Engineer: The target is a DUF3060 domain-containing protein from Luteimonas, possibly just one domain of it: MRRPALRSPAPLTAGLLVAALAACGGPADDAPIAADNATSPATPGTLRDPASGAPCAGRDVHVTRDAFRIVLDGACGAVLVTASRGAINVDHATSLRVAGDHVTVLNRRVGDVEVTGSDNTLNLTEAGEVRIGGDRNTVLARNVTSVEFEGAGNTVDPSNAPDVHDDGRDNRVL

The starting design is a 66-residue minibinder: MTHEELKELALEVLEGAQETIDEIIEKGHSPENKALALKVFEGAVELLDRLHEAMREAREREEAAQ

Folding the sequences together gives this model.
């Protein structure tokens, strides 16, 4: 078509955008849990089994390799852990789903949380809705908006008084 | 310590570890900084595991005393 338009050596754009991306990790910890309003990130793709220190930059994360030890930098999109026997640290995530077993999570701020695996320990500060379909999971948090149980033997230990709906058995909110 | 005191300590460990990891990574993504952040993270995981055990034990003592 007419596209040998060729010209566009606009080299300056590349250099400046690098500095702007560092700000993606800057949502203050007082920002509302953005998980319920996740917008399309500008950064494409999903981080699969990232190395520790990887910047999320709003991207989704999928952890698939067992025995993981992962520290992520900045704000992430949806974090999905299908692997087992590992530990992950996320500062801010739009959502968190743990389907593996024997996973330890350190996640300061998260929107919605779903735990379908068993024997997991989640250390959260701020969380929206927490749904637990697996068994023998433990959730520590400062604030949780709501808890829904479908599994058995789970414990949620919040510092506030969340709404609770329990369709399971032997579950506790402390 | 009571279960509630141990819970507050655990939450403070979580927040403190996160702040430390953030400060390390903010100085740069050098291999040395990544290794240090990972060590802080692993230490926090182990400390929180011990605090979860202590919280369980404290809760059991408090429930038995009722």
């Amino acid at each position: 078509m007419r596209r040998p338009a060729l010209r566009s050596p606009a080299p300056l754009t590349a250099g400046l955008l690098v500095a702007a991306l560092a700000a993606c990790g800057g949502p203050a910890d007082d920002a509302p849990i953005a998980a319920d309003n996740a917008t399309s990130p500008a950064t494409p793709g999903t981080l699969r089994d990232p190395a520790s220190g990887a910047p999320c930059a709003g991207r989704d994360v999928h952890v698939t390799r067992d025995a993981f030890r992962i520290v992520l930098d900045g704000a992430c999109g949806a974090v999905l852990v299908t692997a087992s026997r590992g530990a992950i640290n996320v500062d801010h995530a739009t959502s968190l789903r743990v389907a593996g077993d024997h996973v330890t999570v350190l996640n300061r701020r998260v929107g919605d949380v779903e735990v379908t695996g068993s024997d997991n320990t989640l250390n959260l500060t701020e969380a929206g809705e927490v749904r637990i379909g697996g068994d023998r999971n433990t959730v520590l948090a400062r604030n949780v908006t709501s808890v829904e149980f479908e599994g058995a033997g789970n414990t949620v230990d919040p510092s506030n008084a969340p709404d609770v709906h329990d369709d399971g058995r032997d579950n506790r909110v402390l | 310590m009571t279960h509630e005191e141990l819970k507050e300590l655990a939450l403070e460990v979580l927040e403190g570890a996160q702040e430390t990891i953030d400060e390390i990574i903010e100085k740069g993504h050098s291999p040395e900084n990544k290794a240090l952040a990972l060590k802080v993270f692993e230490g926090a995981v182990e400390l929180l595991d011990r605090l979860h055990e202590a919280m369980r034990e404290a809760r059991e003592r408090e429930e038995a005393a009722q």

Where does it sit?

Analyst: Its two helices lie across the target's strands and adjoining loops. The site runs from V71 and D73, through N89, L106 and N123, to L140 and D157, with R108, R142 and R172 in the loops. All structures and binding effects here are predictions and may be mistaken.

Engineer: What does K39E do? The binder's K39, in helix 2, has no steady contact with the target.

Analyst: It ranks worse than the start. E39 makes no steady contact either, although the binder's E42 gains a salt bridge to the target's R69. The contacts don't explain the loss.

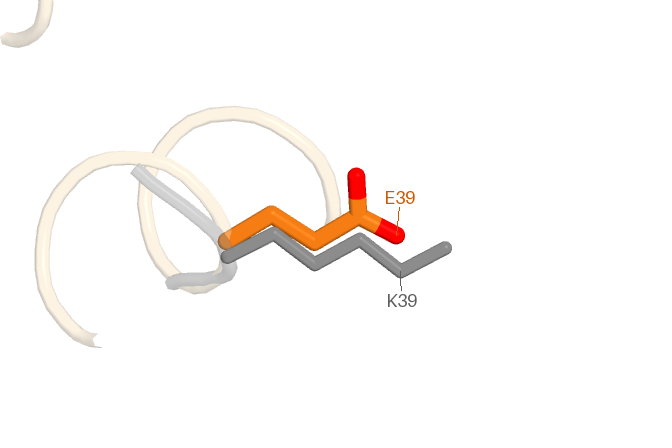
K39E, with no target residue near enough to draw; close-ups show the old side chain in gray, the new in orange and target residues in blue. The close-ups each come from a single predicted structure, whose polar contacts are dashed; the discussion ignores those that don't recur across predictions.

Engineer: And L48M? This helix 2 leucine rests against the target's L106 and N123.

Analyst: The ranking is essentially unchanged. M48 keeps N123 but loses L106, while the binder's L38 reaches the target's R69. Another hydrophobic side chain of similar size seems tolerable, but the start remains the current lead.

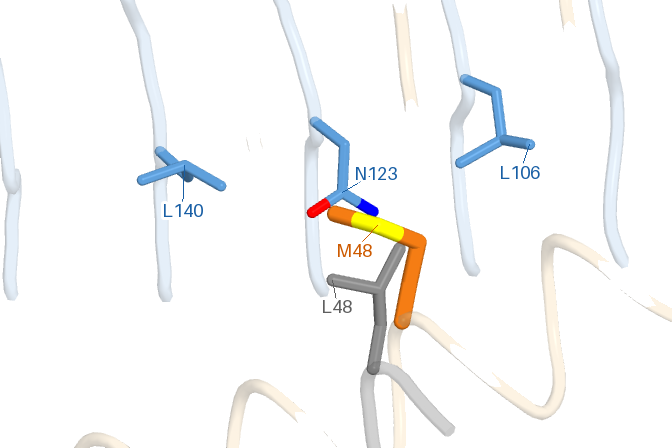
L48M beside target residues L106, N123 and L140.

Engineer: In helix 1, K7 touches the target's L140, forms a salt bridge with D157 and hydrogen-bonds to the backbone of P158. What about K7E?

Analyst: That is a large predicted loss, and the variant cannot be placed with confidence. Glutamate probably repels D157, and it cannot donate lysine's hydrogen bond.

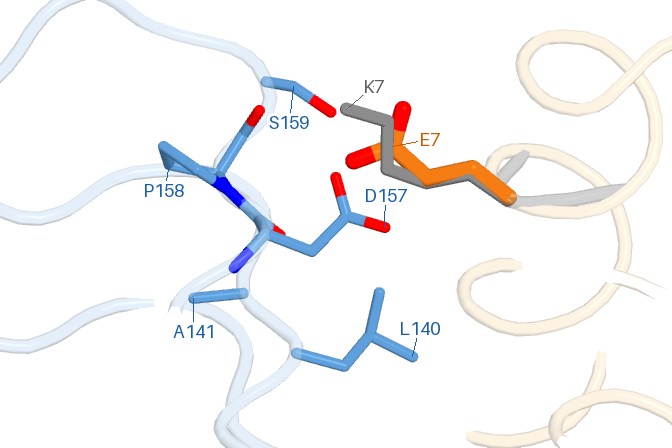
K7E laid onto the earlier pose, near target residues L140, D157 and P158.

Engineer: F41, in helix 2, covers the target's V71, A87, I88, N89 and L106. How does F41V fare?

Analyst: It ranks worse, and its placement is uncertain. Valine is hydrophobic too, but likely too small to span the patch that the ring covers.

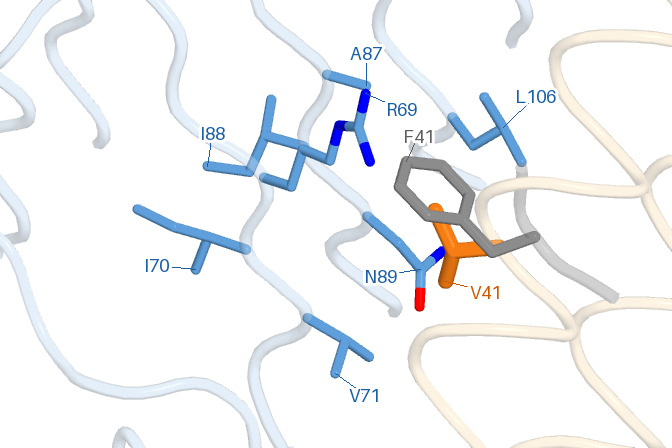
F41V with target residues V71, A87, I88, N89 and L106.

Engineer: Near the start of helix 1, H3 hydrogen-bonds to the target's D157 and touches L174. What happens with H3E?

Analyst: The variant ranks far worse, with no reliable binding arrangement. As at position 7, the likely problem is an acid replacing a hydrogen-bond donor beside D157.

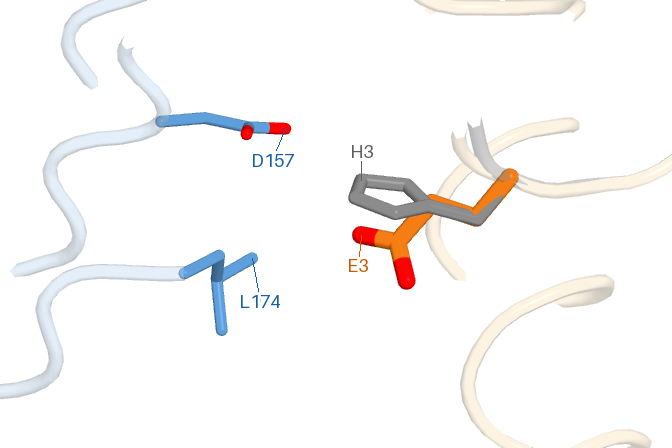
H3E laid onto the earlier pose, by target residues D157 and L174.

Engineer: L11, in helix 1, lies against the target's L140, A141 and R142. What comes of L11Q?

Analyst: A large predicted gain, making this the current lead. Q11 still touches R142 and adds hydrogen bonds to T125 and the backbone of L124. The binder's L14 also reaches the target's R108, while E15 loses its packing against T125. An amide may suit this spot because it can pair with polar groups that leucine can only cover.

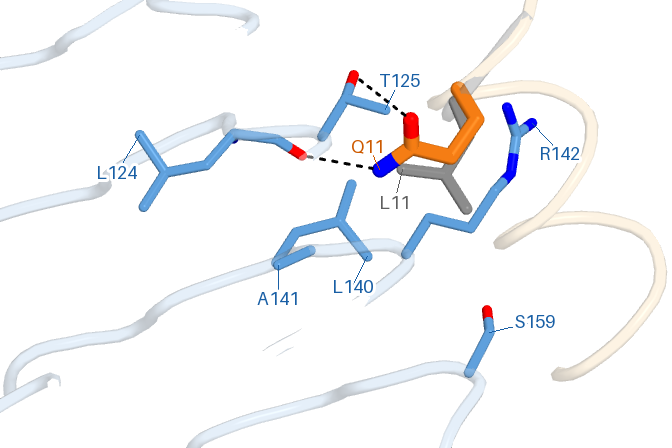
L11Q among target residues L124, T125, L140, A141 and R142.

Engineer: With Q11 in place, L14 in helix 1 contacts the target's L106, R108, N123 and L124. How about L14Y?

Analyst: It ranks far worse than the current lead. Y14 loses R108, reaches L140 and takes a hydrogen bond to the L124 backbone. The binder's Q11 trades its bonds to L124 and T125 for others at A141 and S159, and H3 leaves L174. The larger ring probably crowds the site and shifts the helix, so the new bonds bring no net benefit.

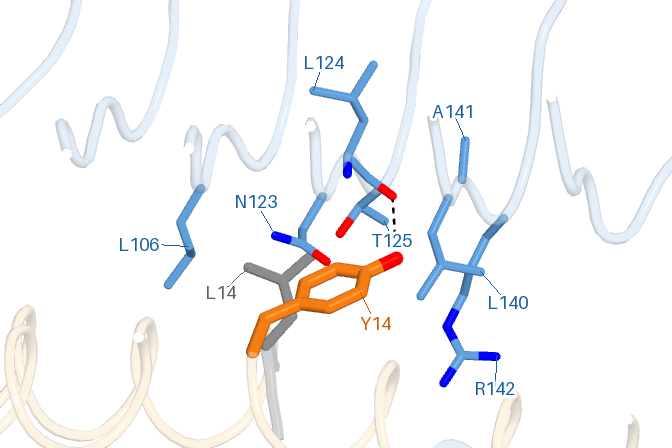
L14Y, with the old binder laid onto the new pose, near target residues L106, N123, L124 and L140.

Engineer: Q18, one turn along, hydrogen-bonds to the target's N89 and touches D91 and R108. What does Q18E give?

Analyst: The predicted loss is large. E18 keeps the N89 bond and the R108 contact, but brings a negative charge close to D91, which likely repels it. Elsewhere the binder's L14 loses R108, and H29 loses its hydrogen bond to D73.

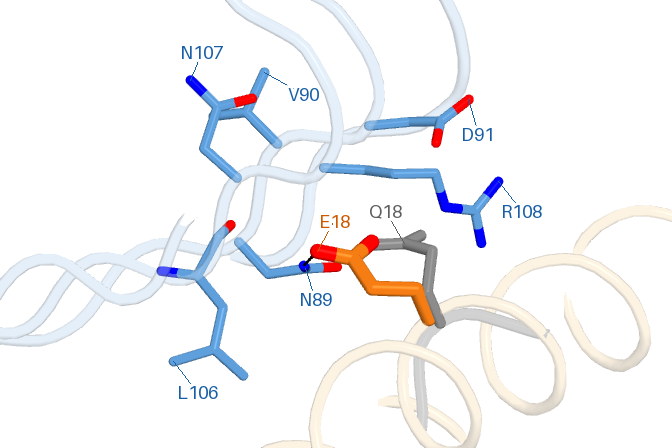
Q18E with target residues N89, D91 and R108.

Engineer: And Q18V, replacing that same glutamine beside N89, D91 and R108?

Analyst: This too ranks far worse. V18 touches only D91, and the same L14 and H29 contacts disappear, though the binder's F41 picks up R69. Valine seems too short to reach N89 and R108, and its branched shape is also less suited to a helix.

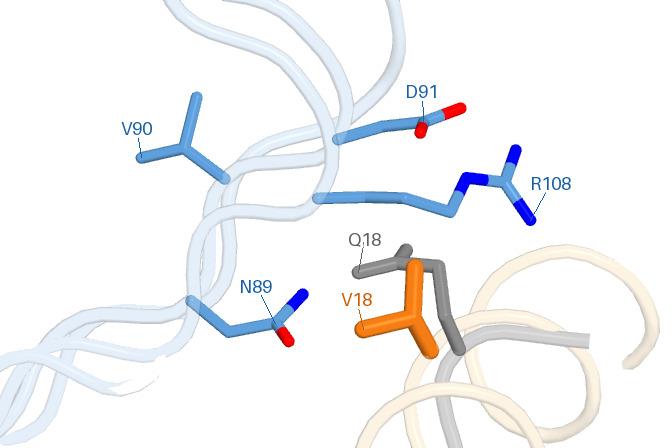
Q18V near target residues N89, D91 and R108.

Engineer: E15, in helix 1, lies along the target's R108 and forms a salt bridge with it. What is the effect of E15D?

Analyst: It's a predicted loss. D15 keeps the bridge but not the packing, and the binder's E8 loses its bridge to the target's R142. With the charge unchanged, the shorter reach or aspartate's weaker preference for helices may be responsible.

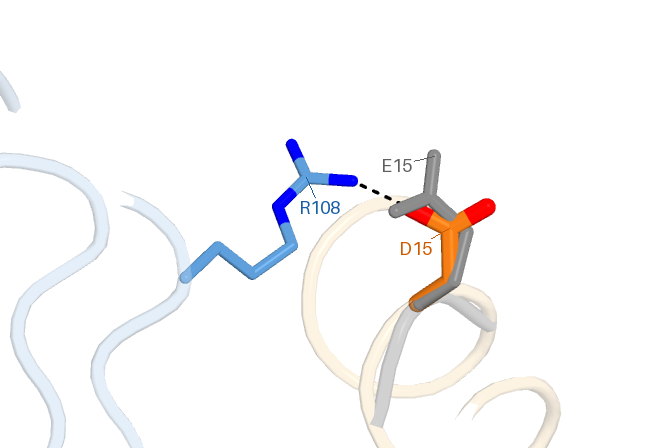
E15D next to the target's R108.

Engineer: Near the end of helix 2, E63 forms a salt bridge with the target's R172. What about E63P?

Analyst: The variant ranks far worse. P63 has no lasting target contact, and the binder's L14 loses R108 while V45 regains L106. Besides removing the charge pair, proline lacks a backbone NH and may distort the helix end.

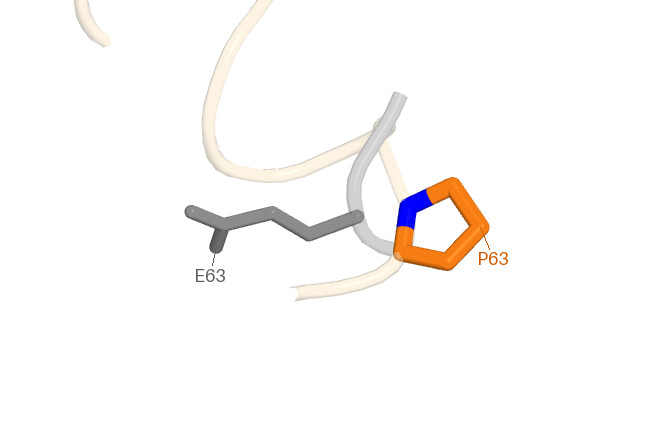
E63P, with the old binder laid onto the new pose and no target residue near enough to draw.

Engineer: Late in helix 1, I25 touches only the target's D73. How does I25F do?

Analyst: It ranks far better and becomes the current lead, with Q11 retained. F25 spreads over G53, V71 and D73, and the binder's I21 now meets V71 too. The ring plausibly covers surface that isoleucine leaves open, helped by glycine's lack of a side chain. The gain comes even though the binder's D22 is now close to the like-charged D73.

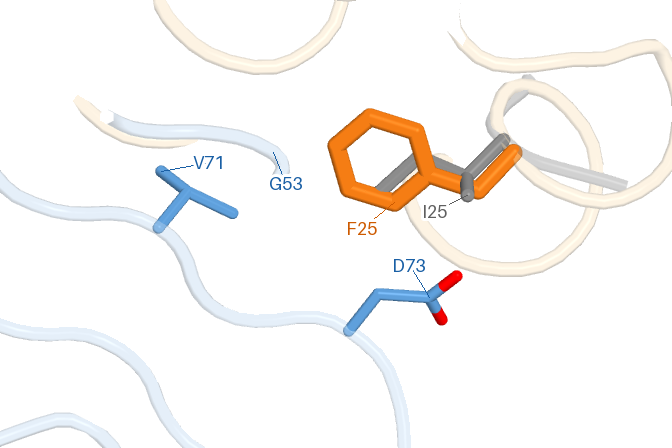
I25F with target residues G53, V71 and D73.

Engineer: So I21, in helix 1, now rests on the target's V71. What does I21L change?

Analyst: That mutation ranks worse. L21 still touches V71, and D22's unfavorable approach to D73 is gone, but the binder's V45 loses its contact with the target's T104. Leucine's different branching may alter how the helices sit, though the contacts give no clear answer.

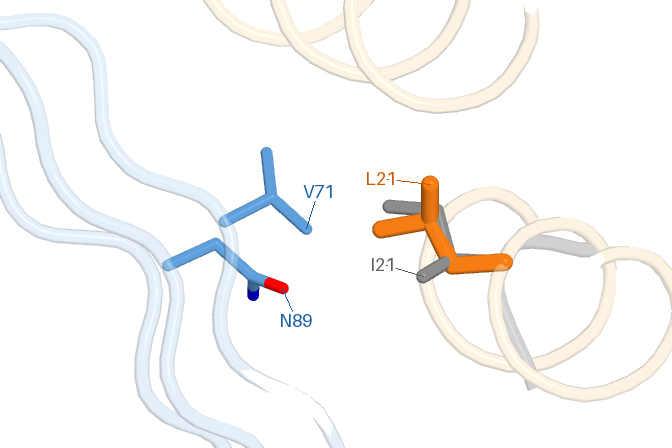
I21L beside target residues V71 and N89.

Engineer: Q18 still bonds to the target's N89 and touches D91 and R108. What about Q18F?

Analyst: It brings a predicted gain and joins Q11 and F25 in the current lead. F18 gives up the hydrogen bond but lies across N89, L106, N107 and R108. The binder's Q11 loses its T125 bond and gains L140, while L14 loses R108. Broad coverage seems to repay the lost bonds: the ring has the reach that valine lacks, without glutamate's charge near D91.

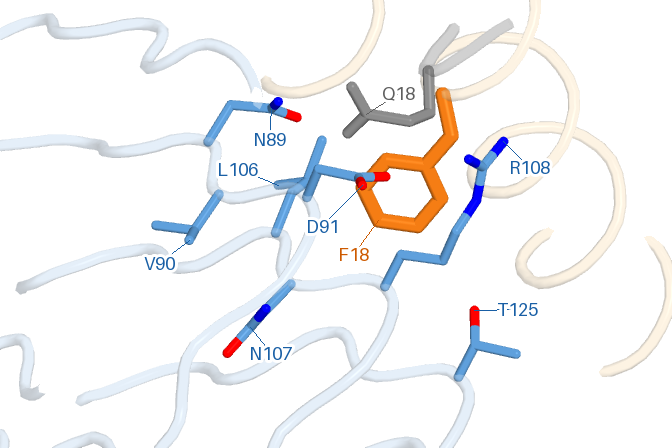
Q18F among target residues N89, D91, L106, N107 and R108.

Engineer: K34, in helix 2, touches the target's G53. How does K34D turn out?

Analyst: As a large predicted loss, with no dependable placement on the target. Aspartate is shorter and reverses the charge on a binder already rich in acids. Either could matter, but one lost contact hardly explains the size of the drop.

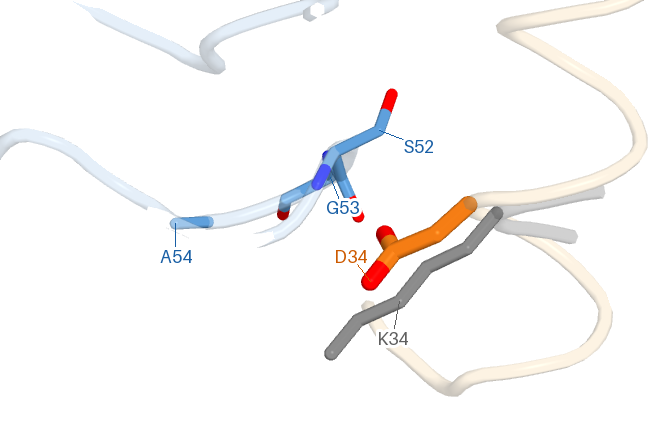
K34D laid onto the earlier pose, near target residues S52, G53 and A54.

Engineer: F18 covers the target's N89, L106, N107 and R108. What does adding a hydroxyl with F18Y do?

Analyst: It ranks about level, so F18 stays. Y18 keeps those contacts and hydrogen-bonds to the backbone of N107 and R108. The binder's Q11 swaps L140 for its T125 bond, L14 loses L124, and E42 loses its bridge to R69. The ring seems to be what counts, with the hydroxyl adding no net advantage.

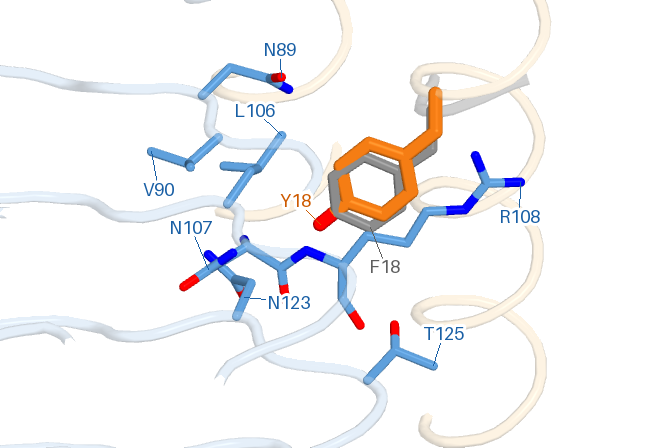
F18Y with target residues N89, L106, N107 and R108.

Engineer: What about H3Y, where the histidine bonds to the target's D157 and touches L174?

Analyst: There is no clear predicted change, and H3 is kept. Y3 preserves both interactions and also leans on D157. The binder's E15 gains a bridge to R142, while E42 loses the one to R69. Unlike glutamate, both histidine and tyrosine offer a ring and a donor for D157, which may be why they rank alike.

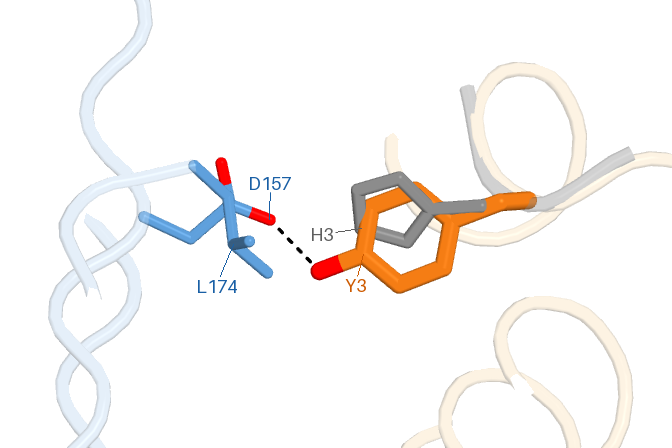
H3Y by target residues D157 and L174.

Engineer: And K34Y, replacing the lysine that touches the target's G53?

Analyst: It ranks far worse, and where it would bind is uncertain. Both an acid and a neutral ring lose heavily here, so added negative charge cannot be the whole explanation. Lysine's positive charge or slender, flexible shape may be needed, though the contacts don't say which.

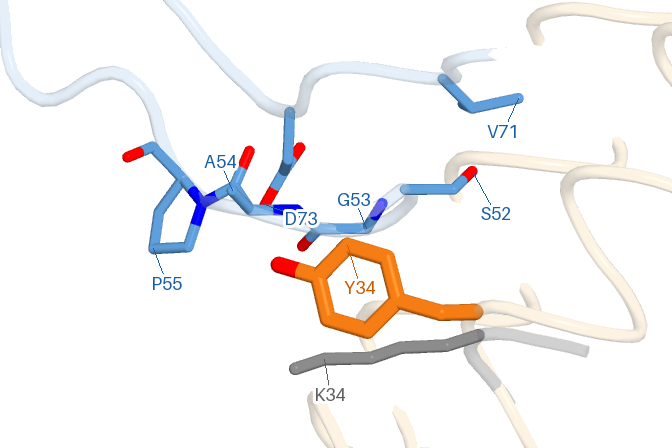
K34Y laid onto the earlier pose, near target residues G53, V71 and D73.

Engineer: A10, in helix 1, only grazes the target's L140. What does A10H do?

Analyst: The predicted effect is neutral, so A10 remains. H10 hydrogen-bonds to N123 and contacts L140, and the binder's H52 and M55 reach T138 and L140 respectively. However, K7 and Q11 lose their packing on L140, and H3 leaves L174. Histidine appears to redistribute contacts without improving the fit.

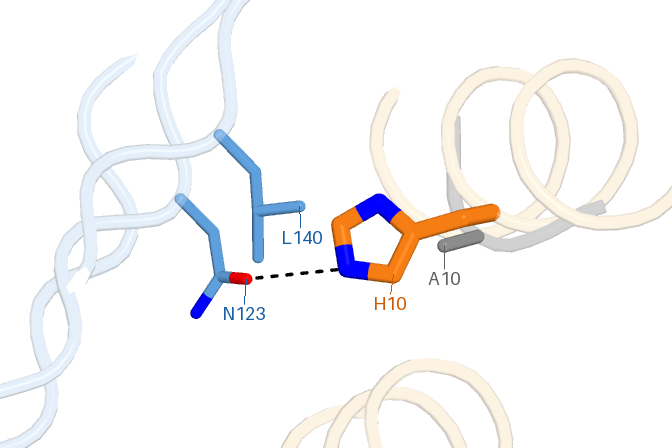
A10H with target residues N123 and L140.

Engineer: Which design comes out best overall?

Analyst: The one carrying L11Q, Q18F and I25F, which ranks far better than the start and has a confidently predicted interface: MTHEELKELAQEVLEGAFETIDEIFEKGHSPENKALALKVFEGAVELLDRLHEAMREAREREEAAQ

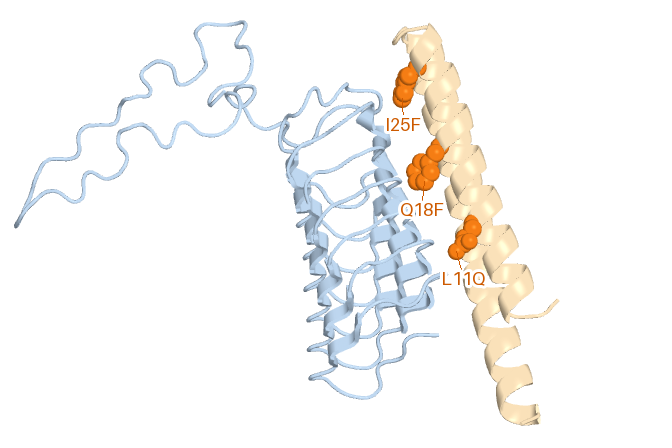
The final complex, with the target in pale blue, the binder in pale orange and the side chains that differ from the start as orange spheres.

Engineer: What does this target want from a binder?

Analyst: The predictions favor aromatic rings over its strands and neighboring loops: binder position 18 across the target's N89, L106 and R108, position 25 over G53, V71 and D73, and position 41 over V71, A87 and L106. Between them, they favor medium-sized hydrophobic side chains: leucine at 14, isoleucine at 21, and leucine or methionine at 48.

At the polar parts of the site, they favor glutamine at binder position 11, and lysine at 7 with histidine or tyrosine at 3 facing the target's D157. Glutamates at 15 and 63 are worth keeping for R108 and R172, as are the lysines at 34 and 39, for less clear reasons.

They argue against acids at 3, 7 or 18, where the target's D157 or D91 is close, and against valine at 18 or 41, tyrosine at 14 and proline at 63. Extra hydrogen bonds alone do not secure a predicted gain, since the side chain also has to fit alongside its neighbors.